Interviewer: The target is the biotin carboxyl carrier protein of acetyl-CoA carboxylase, from Alphaproteobacteria: MADTPPIDEAAIRTIAALLHETDLSEIEIVHGETKLRVARHVSPTPVTVAPPPVASAAPATAAPTGPAKAPEGAVLSPMVGTAYRAPEPGSRPFVDVGETVRVGQVVMIVEAMKTMNQIIAERAGTVTDIFVEDGQPVEYGEPLLAIA

The starting antibody Fv, numbered sequentially along each chain, is: VH: QVQLTESGPGLVAPSQSLSITCTVSGFSLTDYAVHWVRQPPGKGLEWLVVIFGNGITEYNSALKSRLSISKDNSKSQVFLKMNSLQTDDTAMYYCARLTYSNYWGQGTTLTVSS VL: DIELTQSPATLSVTPGDSVSLSCRASQSIYRPLHWYQQKSHESPRLLIKYATRLVSGIPSRFSGSGSGTDFTLSINSVETEDFGMYFCQQSYGKPWTFGGGTKLEIK

Modelled complex:
Amino acid sequence: MADTPPIDEAAIRTIAALLHETDLSEIEIVHGETKLRVARHVSPTPVTVAPPPVASAAPATAAPTGPAKAPEGAVLSPMVGTAYRAPEPGSRPFVDVGETVRVGQVVMIVEAMKTMNQIIAERAGTVTDIFVEDGQPVEYGEPLLAIA
Amino acid sequence: QVQLTESGPGLVAPSQSLSITCTVSGFSLTDYAVHWVRQPPGKGLEWLVVIFGNGITEYNSALKSRLSISKDNSKSQVFLKMNSLQTDDTAMYYCARLTYSNYWGQGTTLTVSS
Amino acid sequence: DIELTQSPATLSVTPGDSVSLSCRASQSIYRPLHWYQQKSHESPRLLIKYATRLVSGIPSRFSGSGSGTDFTLSINSVETEDFGMYFCQQSYGKPWTFGGGTKLEIK
């Protein structure tokens, strides 16, 4: 094994401070064959974020205003992705039309960038409509289902 | 297997009321929503109303003042009532399960005429 | 109410031809748009659900495309059994509505 240089603790502390100051999650410095990687865990508050602009999958829709109204009680997709009605192919869907759901119940998944995002019912009630099929591409703000 | 069958009066005078029954088999009315759709002769389809398994209903707002839907889960029957019939209510009336699983009855013809 | 406009009203073709039927929504509805076939004296038959999903048991010559406001039903190599009426239907907003239909007839 090649000799490793001594750990520069001051450099590590400086990088850690810099991570904190810049709100970066990771800094990696490569010097010759030596790599120094300092990372911190960032736990972002779970929020619904606006997706990037509708990408080159841009809808051919020239809709004048987008949907004029979301359907009453709609649960909207928080991001661009692929909607799945079940936790895995061939399994039972999380919910069907006519089922009663509770606050906090998982009702669908939207996969974005290989991350499975659980869609949670924010109100209790009955599922009156499901607007998407399993494996369907969805946009930010697209209705997934309705709870009344 | 899944079947829906409509039965109704056939001929009704104007200003009278319609009562049509949808009898279902092969599934429970507590598990599935049932819709009513009508089709005037030579024309397209008009959605009227849905009743869900738990009894929640949603009506076509244009017709809501004249429509009533109910069901008897134990008899596997759904009932459509329509008041103040006019000649333009003449149509084939269907009951159906829509969207998910799609099953239609054969329909029953209503003629509104003197 | 969400209006669905189908075109053409009538399409006359010879078996073996490929055709496309158009349905346009009066507002964006994303994908809950469904296609039905109805032959004389029969109940409607679902062909395509959610714009693009072929219903089990329907021949693969049927396909659907589109989202938002413009939707297309395509039939590759029309067969004699395909003649009849075709309707689109939206389940985005209540009341649910149907298009006026396209008649596919033999030339």

Designer: All structures and outcomes here are computed rather than measured, so real binding may differ.

Interviewer: Light-chain Tyr30 rests against target Pro67, Glu142 and Pro143. Does Y30L favour or disfavour complex formation?

Designer: It is predicted to disfavour it strongly. No reliable pose emerges, perhaps because leucine cannot replace the broad ring.

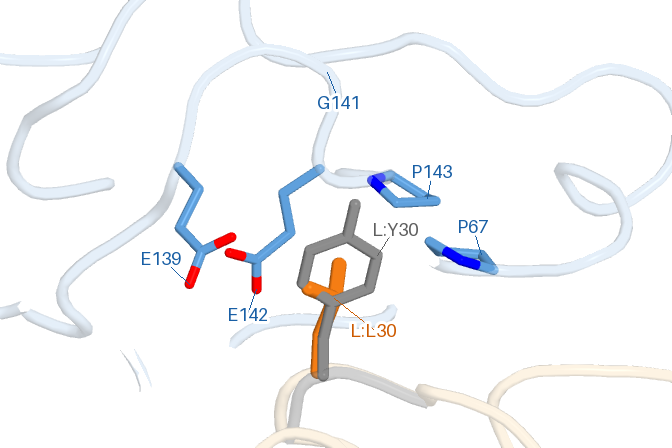
Light-chain Y30L overlaid on the parent's pose, with the old side chain gray, the new orange, and target Pro67, Glu142 and Pro143 blue. Each close-up shows one of several predicted models, with close polar atoms joined by dashes; the description keeps to bonds found in a majority of the models.

Interviewer: Light-chain Pro32 touches target Phe131. Does P32L damage binding?

Designer: Yes, predicted binding suffers badly. The pose becomes uncertain; proline's compact shape or rigid backbone may matter.

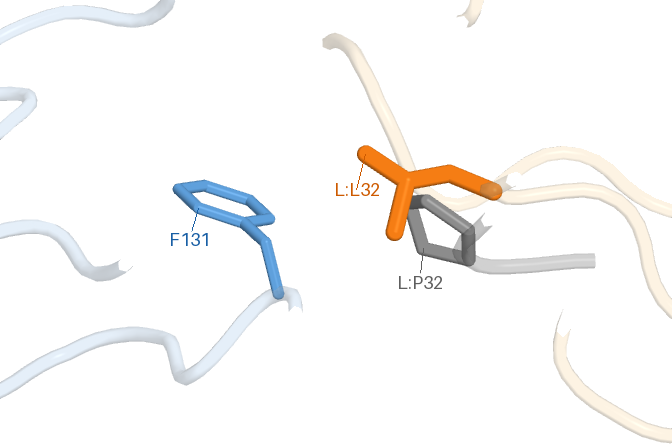
Light-chain P32L beside target Phe131.

Interviewer: Back at light-chain Tyr30, against target Pro67, Glu142 and Pro143, does Y30E lose affinity?

Designer: Yes, a large loss is expected, with no dependable pose. Glutamate removes the ring and probably repels the target's nearby glutamates.

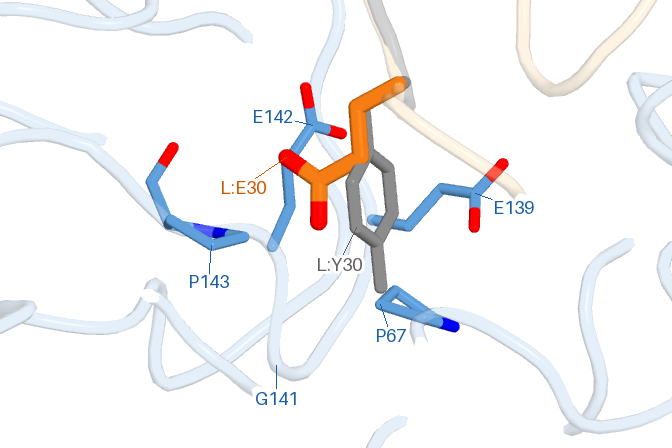
Light-chain Y30E overlaid on the parent's pose, near target Glu139, Glu142 and Pro143.

Interviewer: What would you anticipate from light-chain Y30V at that same contact?

Designer: A steep decline in predicted binding. The placement is again unclear, and valine is probably too short to cover this patch.

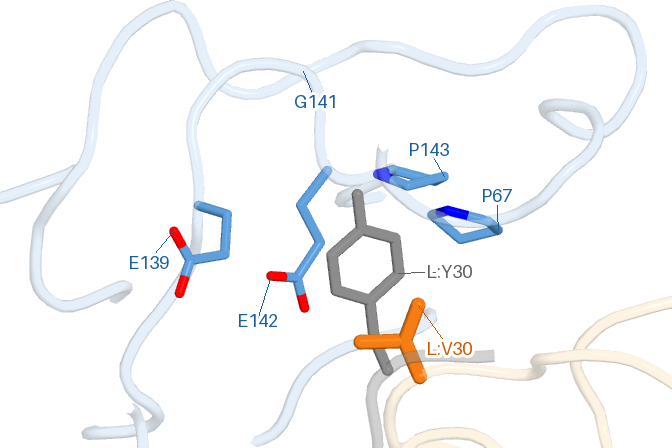
Light-chain Y30V with target Pro67, Glu142 and Pro143.

Interviewer: Heavy-chain Glu58 sits near target Asp129. Is complex formation favoured or disfavoured by E58Q?

Designer: Strongly favoured in the prediction, and this design becomes the parent. Glutamine lies against target Thr128, and light-chain Arg53 gains a salt bridge to target Glu133. The neutral amide likely relieves repulsion between two negative charges while keeping a similar shape.

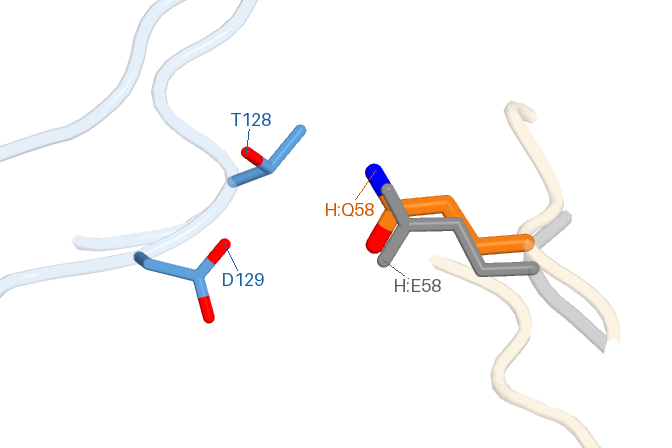
Heavy-chain E58Q with target Thr128 and Asp129.

Interviewer: Heavy-chain Phe52 contacts target Val97 and Thr128. Assess whether F52Y damages binding.

Designer: It does; modelled binding suffers greatly. Yet tyrosine keeps both contacts, reaches target Thr126 and hydrogen-bonds to the target's Thr128 backbone. The contacts don't explain the loss, though stripping water from the hydroxyl might cost more than that bond returns.

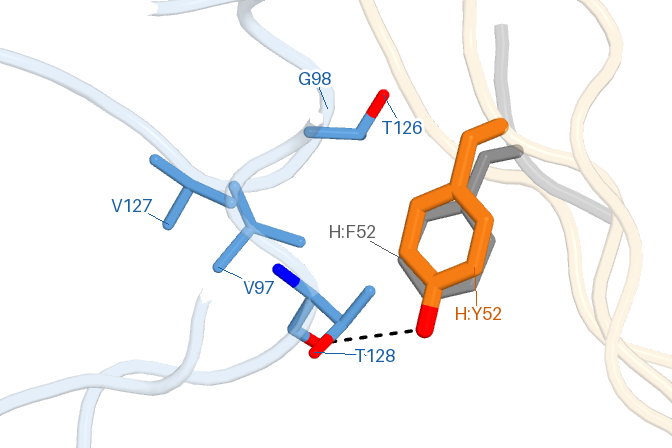
Heavy-chain F52Y with target Val97, Thr126 and Thr128.

Interviewer: Heavy-chain Ile56 touches target Thr126. Does I56L lose affinity?

Designer: No, it gains predicted affinity and is carried forward. Leucine keeps that contact, while light-chain Tyr30 loses one with target Glu139. Neither observation explains the gain; leucine's branching may simply fit better.

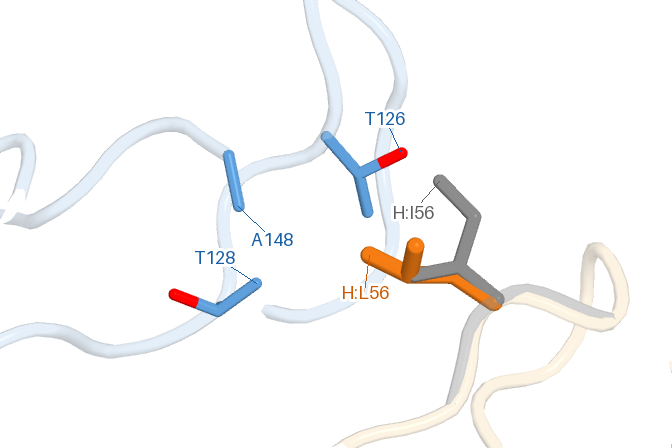
Heavy-chain I56L, with the parent overlaid on the new pose, near target Thr126 and Thr128.

Interviewer: Heavy-chain Gln58 touches target Thr128, and heavy-chain Tyr100 contacts and hydrogen-bonds to target Arg85. What would you anticipate from Q58T/Y100L?

Designer: A large decline in computed binding. Threonine makes no lasting contact, and leucine only grazes target Arg85, Asp96 and Val97. Both may lack reach, but their effects cannot be separated.

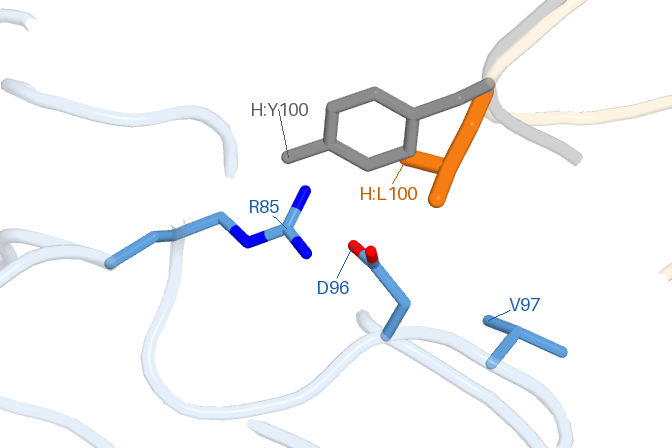
Heavy-chain Y100L, with the parent overlaid on the new pose, near target Arg85, Asp96 and Val97.

Interviewer: Light-chain Tyr92 meets target Pro71 and Pro143 and hydrogen-bonds to the target's Lys69 backbone. Does Y92L favour or disfavour the complex?

Designer: It is predicted to disfavour it. Leucine keeps both proline contacts and adds target Phe131, but loses the hydrogen bond, a plausible cause. Heavy-chain Tyr100 also trades target Arg85 for the target's Ile130 backbone.

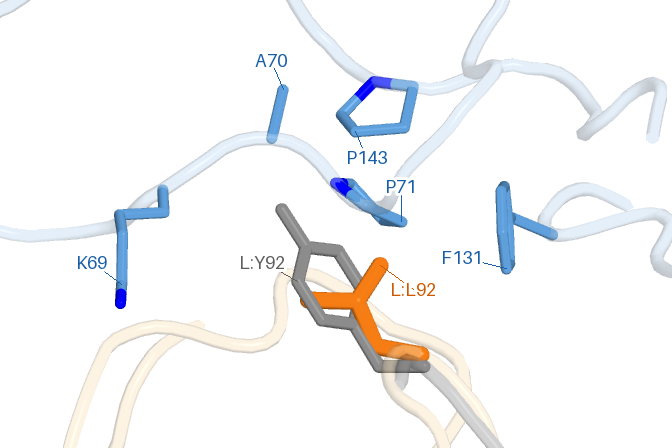
Light-chain Y92L with target Lys69, Pro71, Phe131 and Pro143.

Interviewer: Light-chain Ser56 has no consistent target contact. Does S56T damage binding?

Designer: It doesn't; predicted binding is stable, and the parent stays. Threonine also makes no lasting contact, which probably explains why.

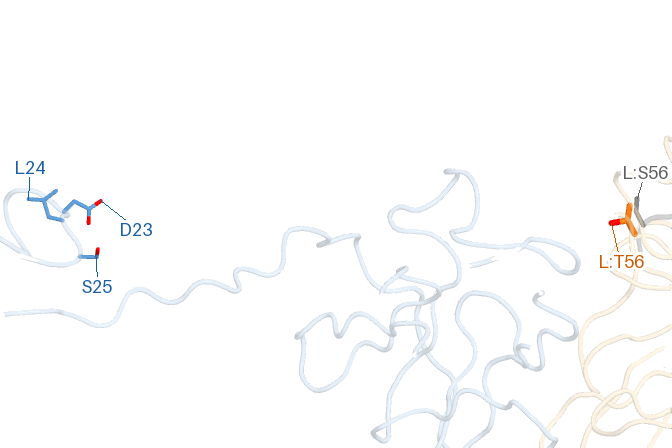
Light-chain S56T with target Asp23, Leu24 and Ser25.

Interviewer: Heavy-chain Tyr32 also lacks a regular target partner. Does Y32F lose affinity?

Designer: No, modelled affinity is preserved, and the parent is kept. Phenylalanine stays similarly unengaged. The pose moves, light-chain Thr69 meets target Pro64, and heavy-chain Tyr100 leaves target Arg85, apparently at little net cost.

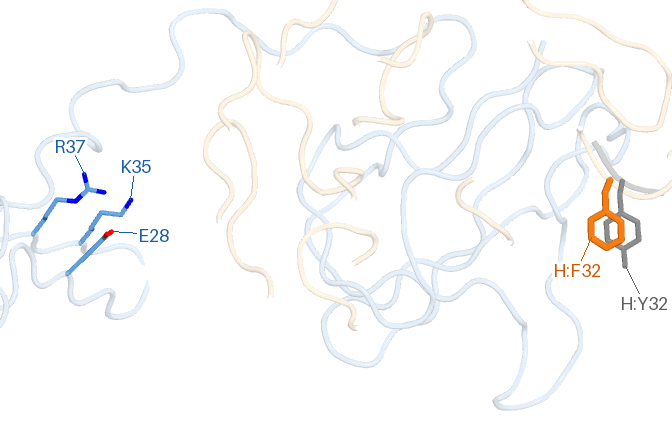
Heavy-chain Y32F with target Glu28, Lys35 and Arg37.

Interviewer: Heavy-chain Ser101 makes no persistent contact either. What would you anticipate from S101I?

Designer: Essentially no change in predicted binding, so it is not adopted. Isoleucine seems to find nothing to hold, while the pose shifts and heavy-chain Tyr100 loses its packing against target Arg85.

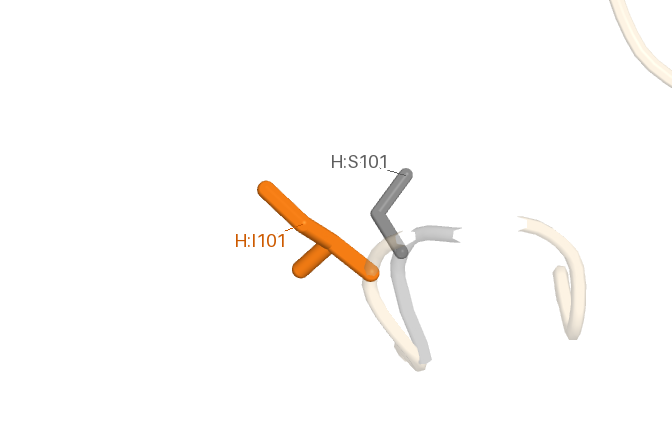
Heavy-chain S101I, with the parent overlaid on the new pose.

Interviewer: Light-chain Pro32 still rests on target Phe131. Is complex formation favoured or disfavoured by P32K?

Designer: Strongly disfavoured, the prediction says. In an altered pose, lysine touches target Phe131, hydrogen-bonds to its backbone and forms a salt bridge with target Glu142; light-chain Tyr30 regains target Glu139. These additions don't account for the decline, suggesting that proline's shaping of the loop matters more.

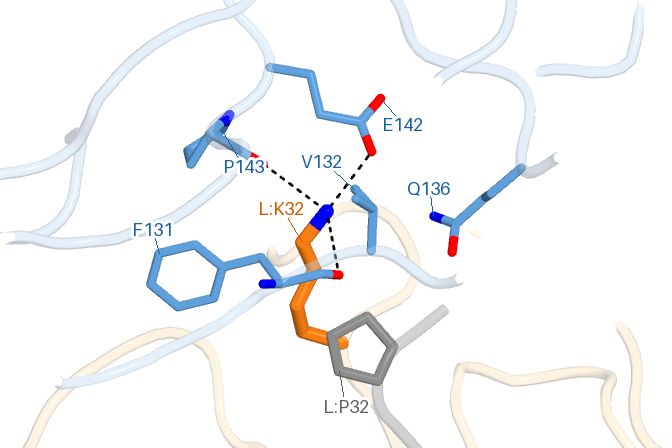
Light-chain P32K with target Phe131 and Glu142.

Interviewer: Heavy-chain Tyr100 contacts and hydrogen-bonds to target Arg85, while light-chain Gly93 has no stable partner. Assess whether heavy-chain Y100K/light-chain G93L damages binding.

Designer: It doesn't; predicted binding improves, making this the parent. The pose adjusts, lysine meets target Asp96, and leucine covers target Lys69, Ala70 and Pro71. Light-chain Tyr92 loses its hydrogen bond, so that bond appears dispensable here. Added packing or a positive charge near an acid could help, but neither substitution can be credited alone.

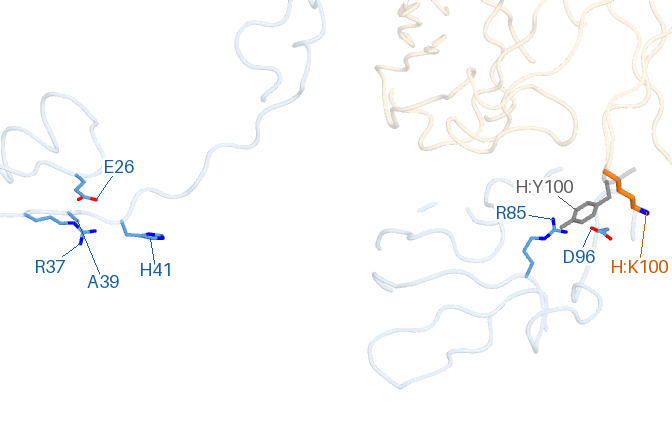
Heavy-chain Y100K with target residues including Arg85 and Asp96.

Interviewer: Light-chain Tyr30 now spans target Glu139, Glu142 and Pro143. Does Y30V lose affinity in this parent?

Designer: Yes, predicted affinity falls. The pose moves and valine reaches only target Glu142, supporting the idea that this patch needs a broad side chain.

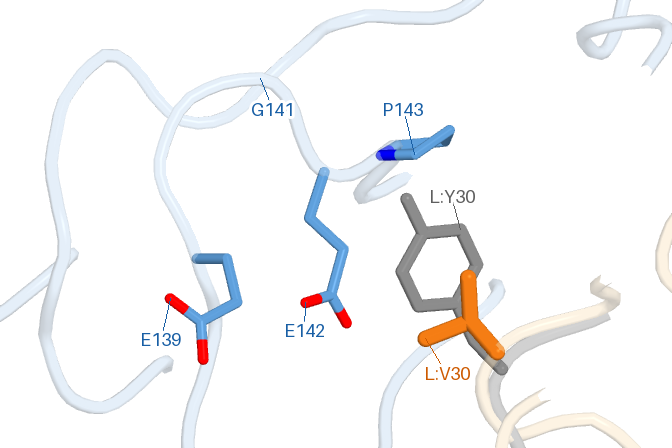
Light-chain Y30V with target Glu139, Glu142 and Pro143.

Interviewer: Light-chain Pro32 contacts target Phe131, and light-chain Ser91 brushes target Asp129 and Phe131. What would you anticipate from P32L/S91V?

Designer: A decline in modelled binding. Both positions keep their contacts, but light-chain Tyr50 loses target Phe131 and its hydrogen bond to the target's Ile130 backbone. Target Ala70 passes from light-chain Leu93 to light-chain Tyr92. Losing proline is a plausible cause, since P32L alone hurts the starting design, but valine's share is unknown.

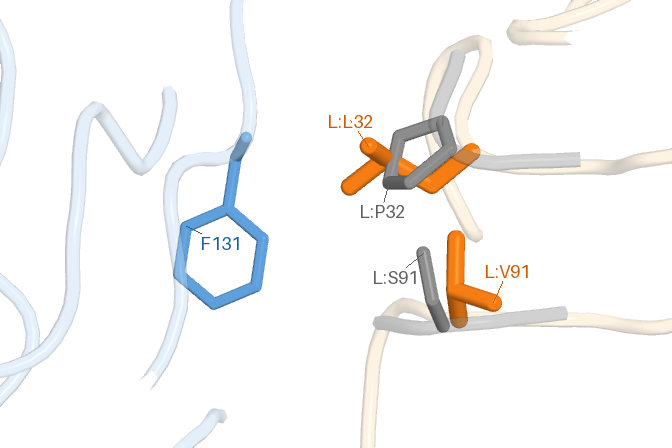
Light-chain P32L/S91V beside target Phe131.

Interviewer: Heavy-chain Asn54 hydrogen-bonds to target Thr126. Does N54F favour or disfavour the complex?

Designer: It is expected to disfavour it. Phenylalanine only skims target Gly98, and heavy-chain Leu56 loses target Thr126. The ring cannot make that hydrogen bond and may disturb its neighbour.

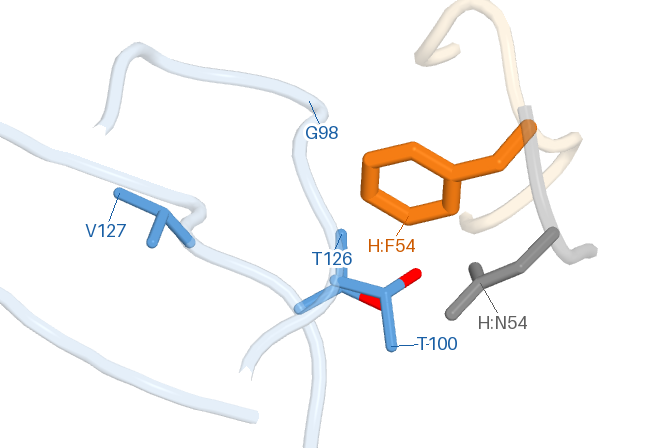
Heavy-chain N54F with target Gly98 and Thr126.

Interviewer: Which design comes out best overall?

Designer: The one with heavy-chain I56L/E58Q/Y100K and light-chain G93L. Its interface is confidently modelled, and its predicted binding is far better than the starting design's.

Its sequence is: VH: QVQLTESGPGLVAPSQSLSITCTVSGFSLTDYAVHWVRQPPGKGLEWLVVIFGNGLTQYNSALKSRLSISKDNSKSQVFLKMNSLQTDDTAMYYCARLTKSNYWGQGTTLTVSS VL: DIELTQSPATLSVTPGDSVSLSCRASQSIYRPLHWYQQKSHESPRLLIKYATRLVSGIPSRFSGSGSGTDFTLSINSVETEDFGMYFCQQSYLKPWTFGGGTKLEIK

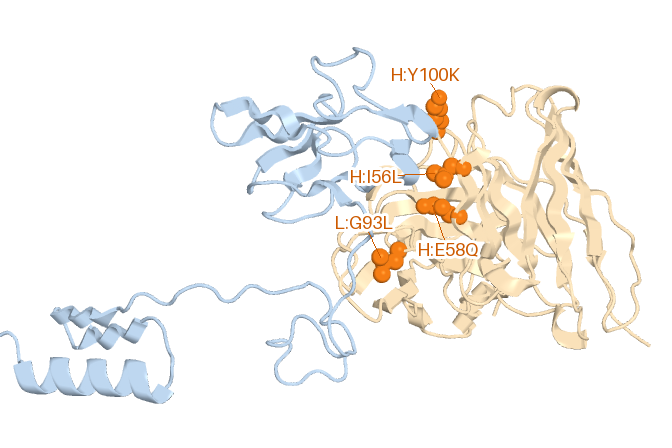
The final complex, with the target pale blue, the binder pale orange and the substituted side chains as orange spheres.

Interviewer: What does this target want from a binder?

Designer: The predictions favour neutral or positive partners for its acidic surface. Heavy-chain Gln58 avoids a like charge near target Asp129, while light-chain Lys94 and Arg53 form salt bridges with target Asp129 and Glu133, respectively. Around target Val97, Thr126 and Thr128, they favour heavy-chain Phe52 without a hydroxyl, a hydrogen-bonding heavy-chain Asn54, and leucine at heavy-chain position 56.

In the light chain, they favour broad tyrosine rings at 30 and 92 against the target's prolines, with light-chain Pro32 and Tyr50 meeting target Phe131. Heavy-chain Lys100 and light-chain Leu93 are supported only as a pair.

They argue against acids facing acids, shrinking those rings, replacing light-chain Pro32, or putting a bulky ring at heavy-chain position 54. Single substitutions that stay out of contact change little, and extra hydrogen bonds or salt bridges do not guarantee better predicted binding.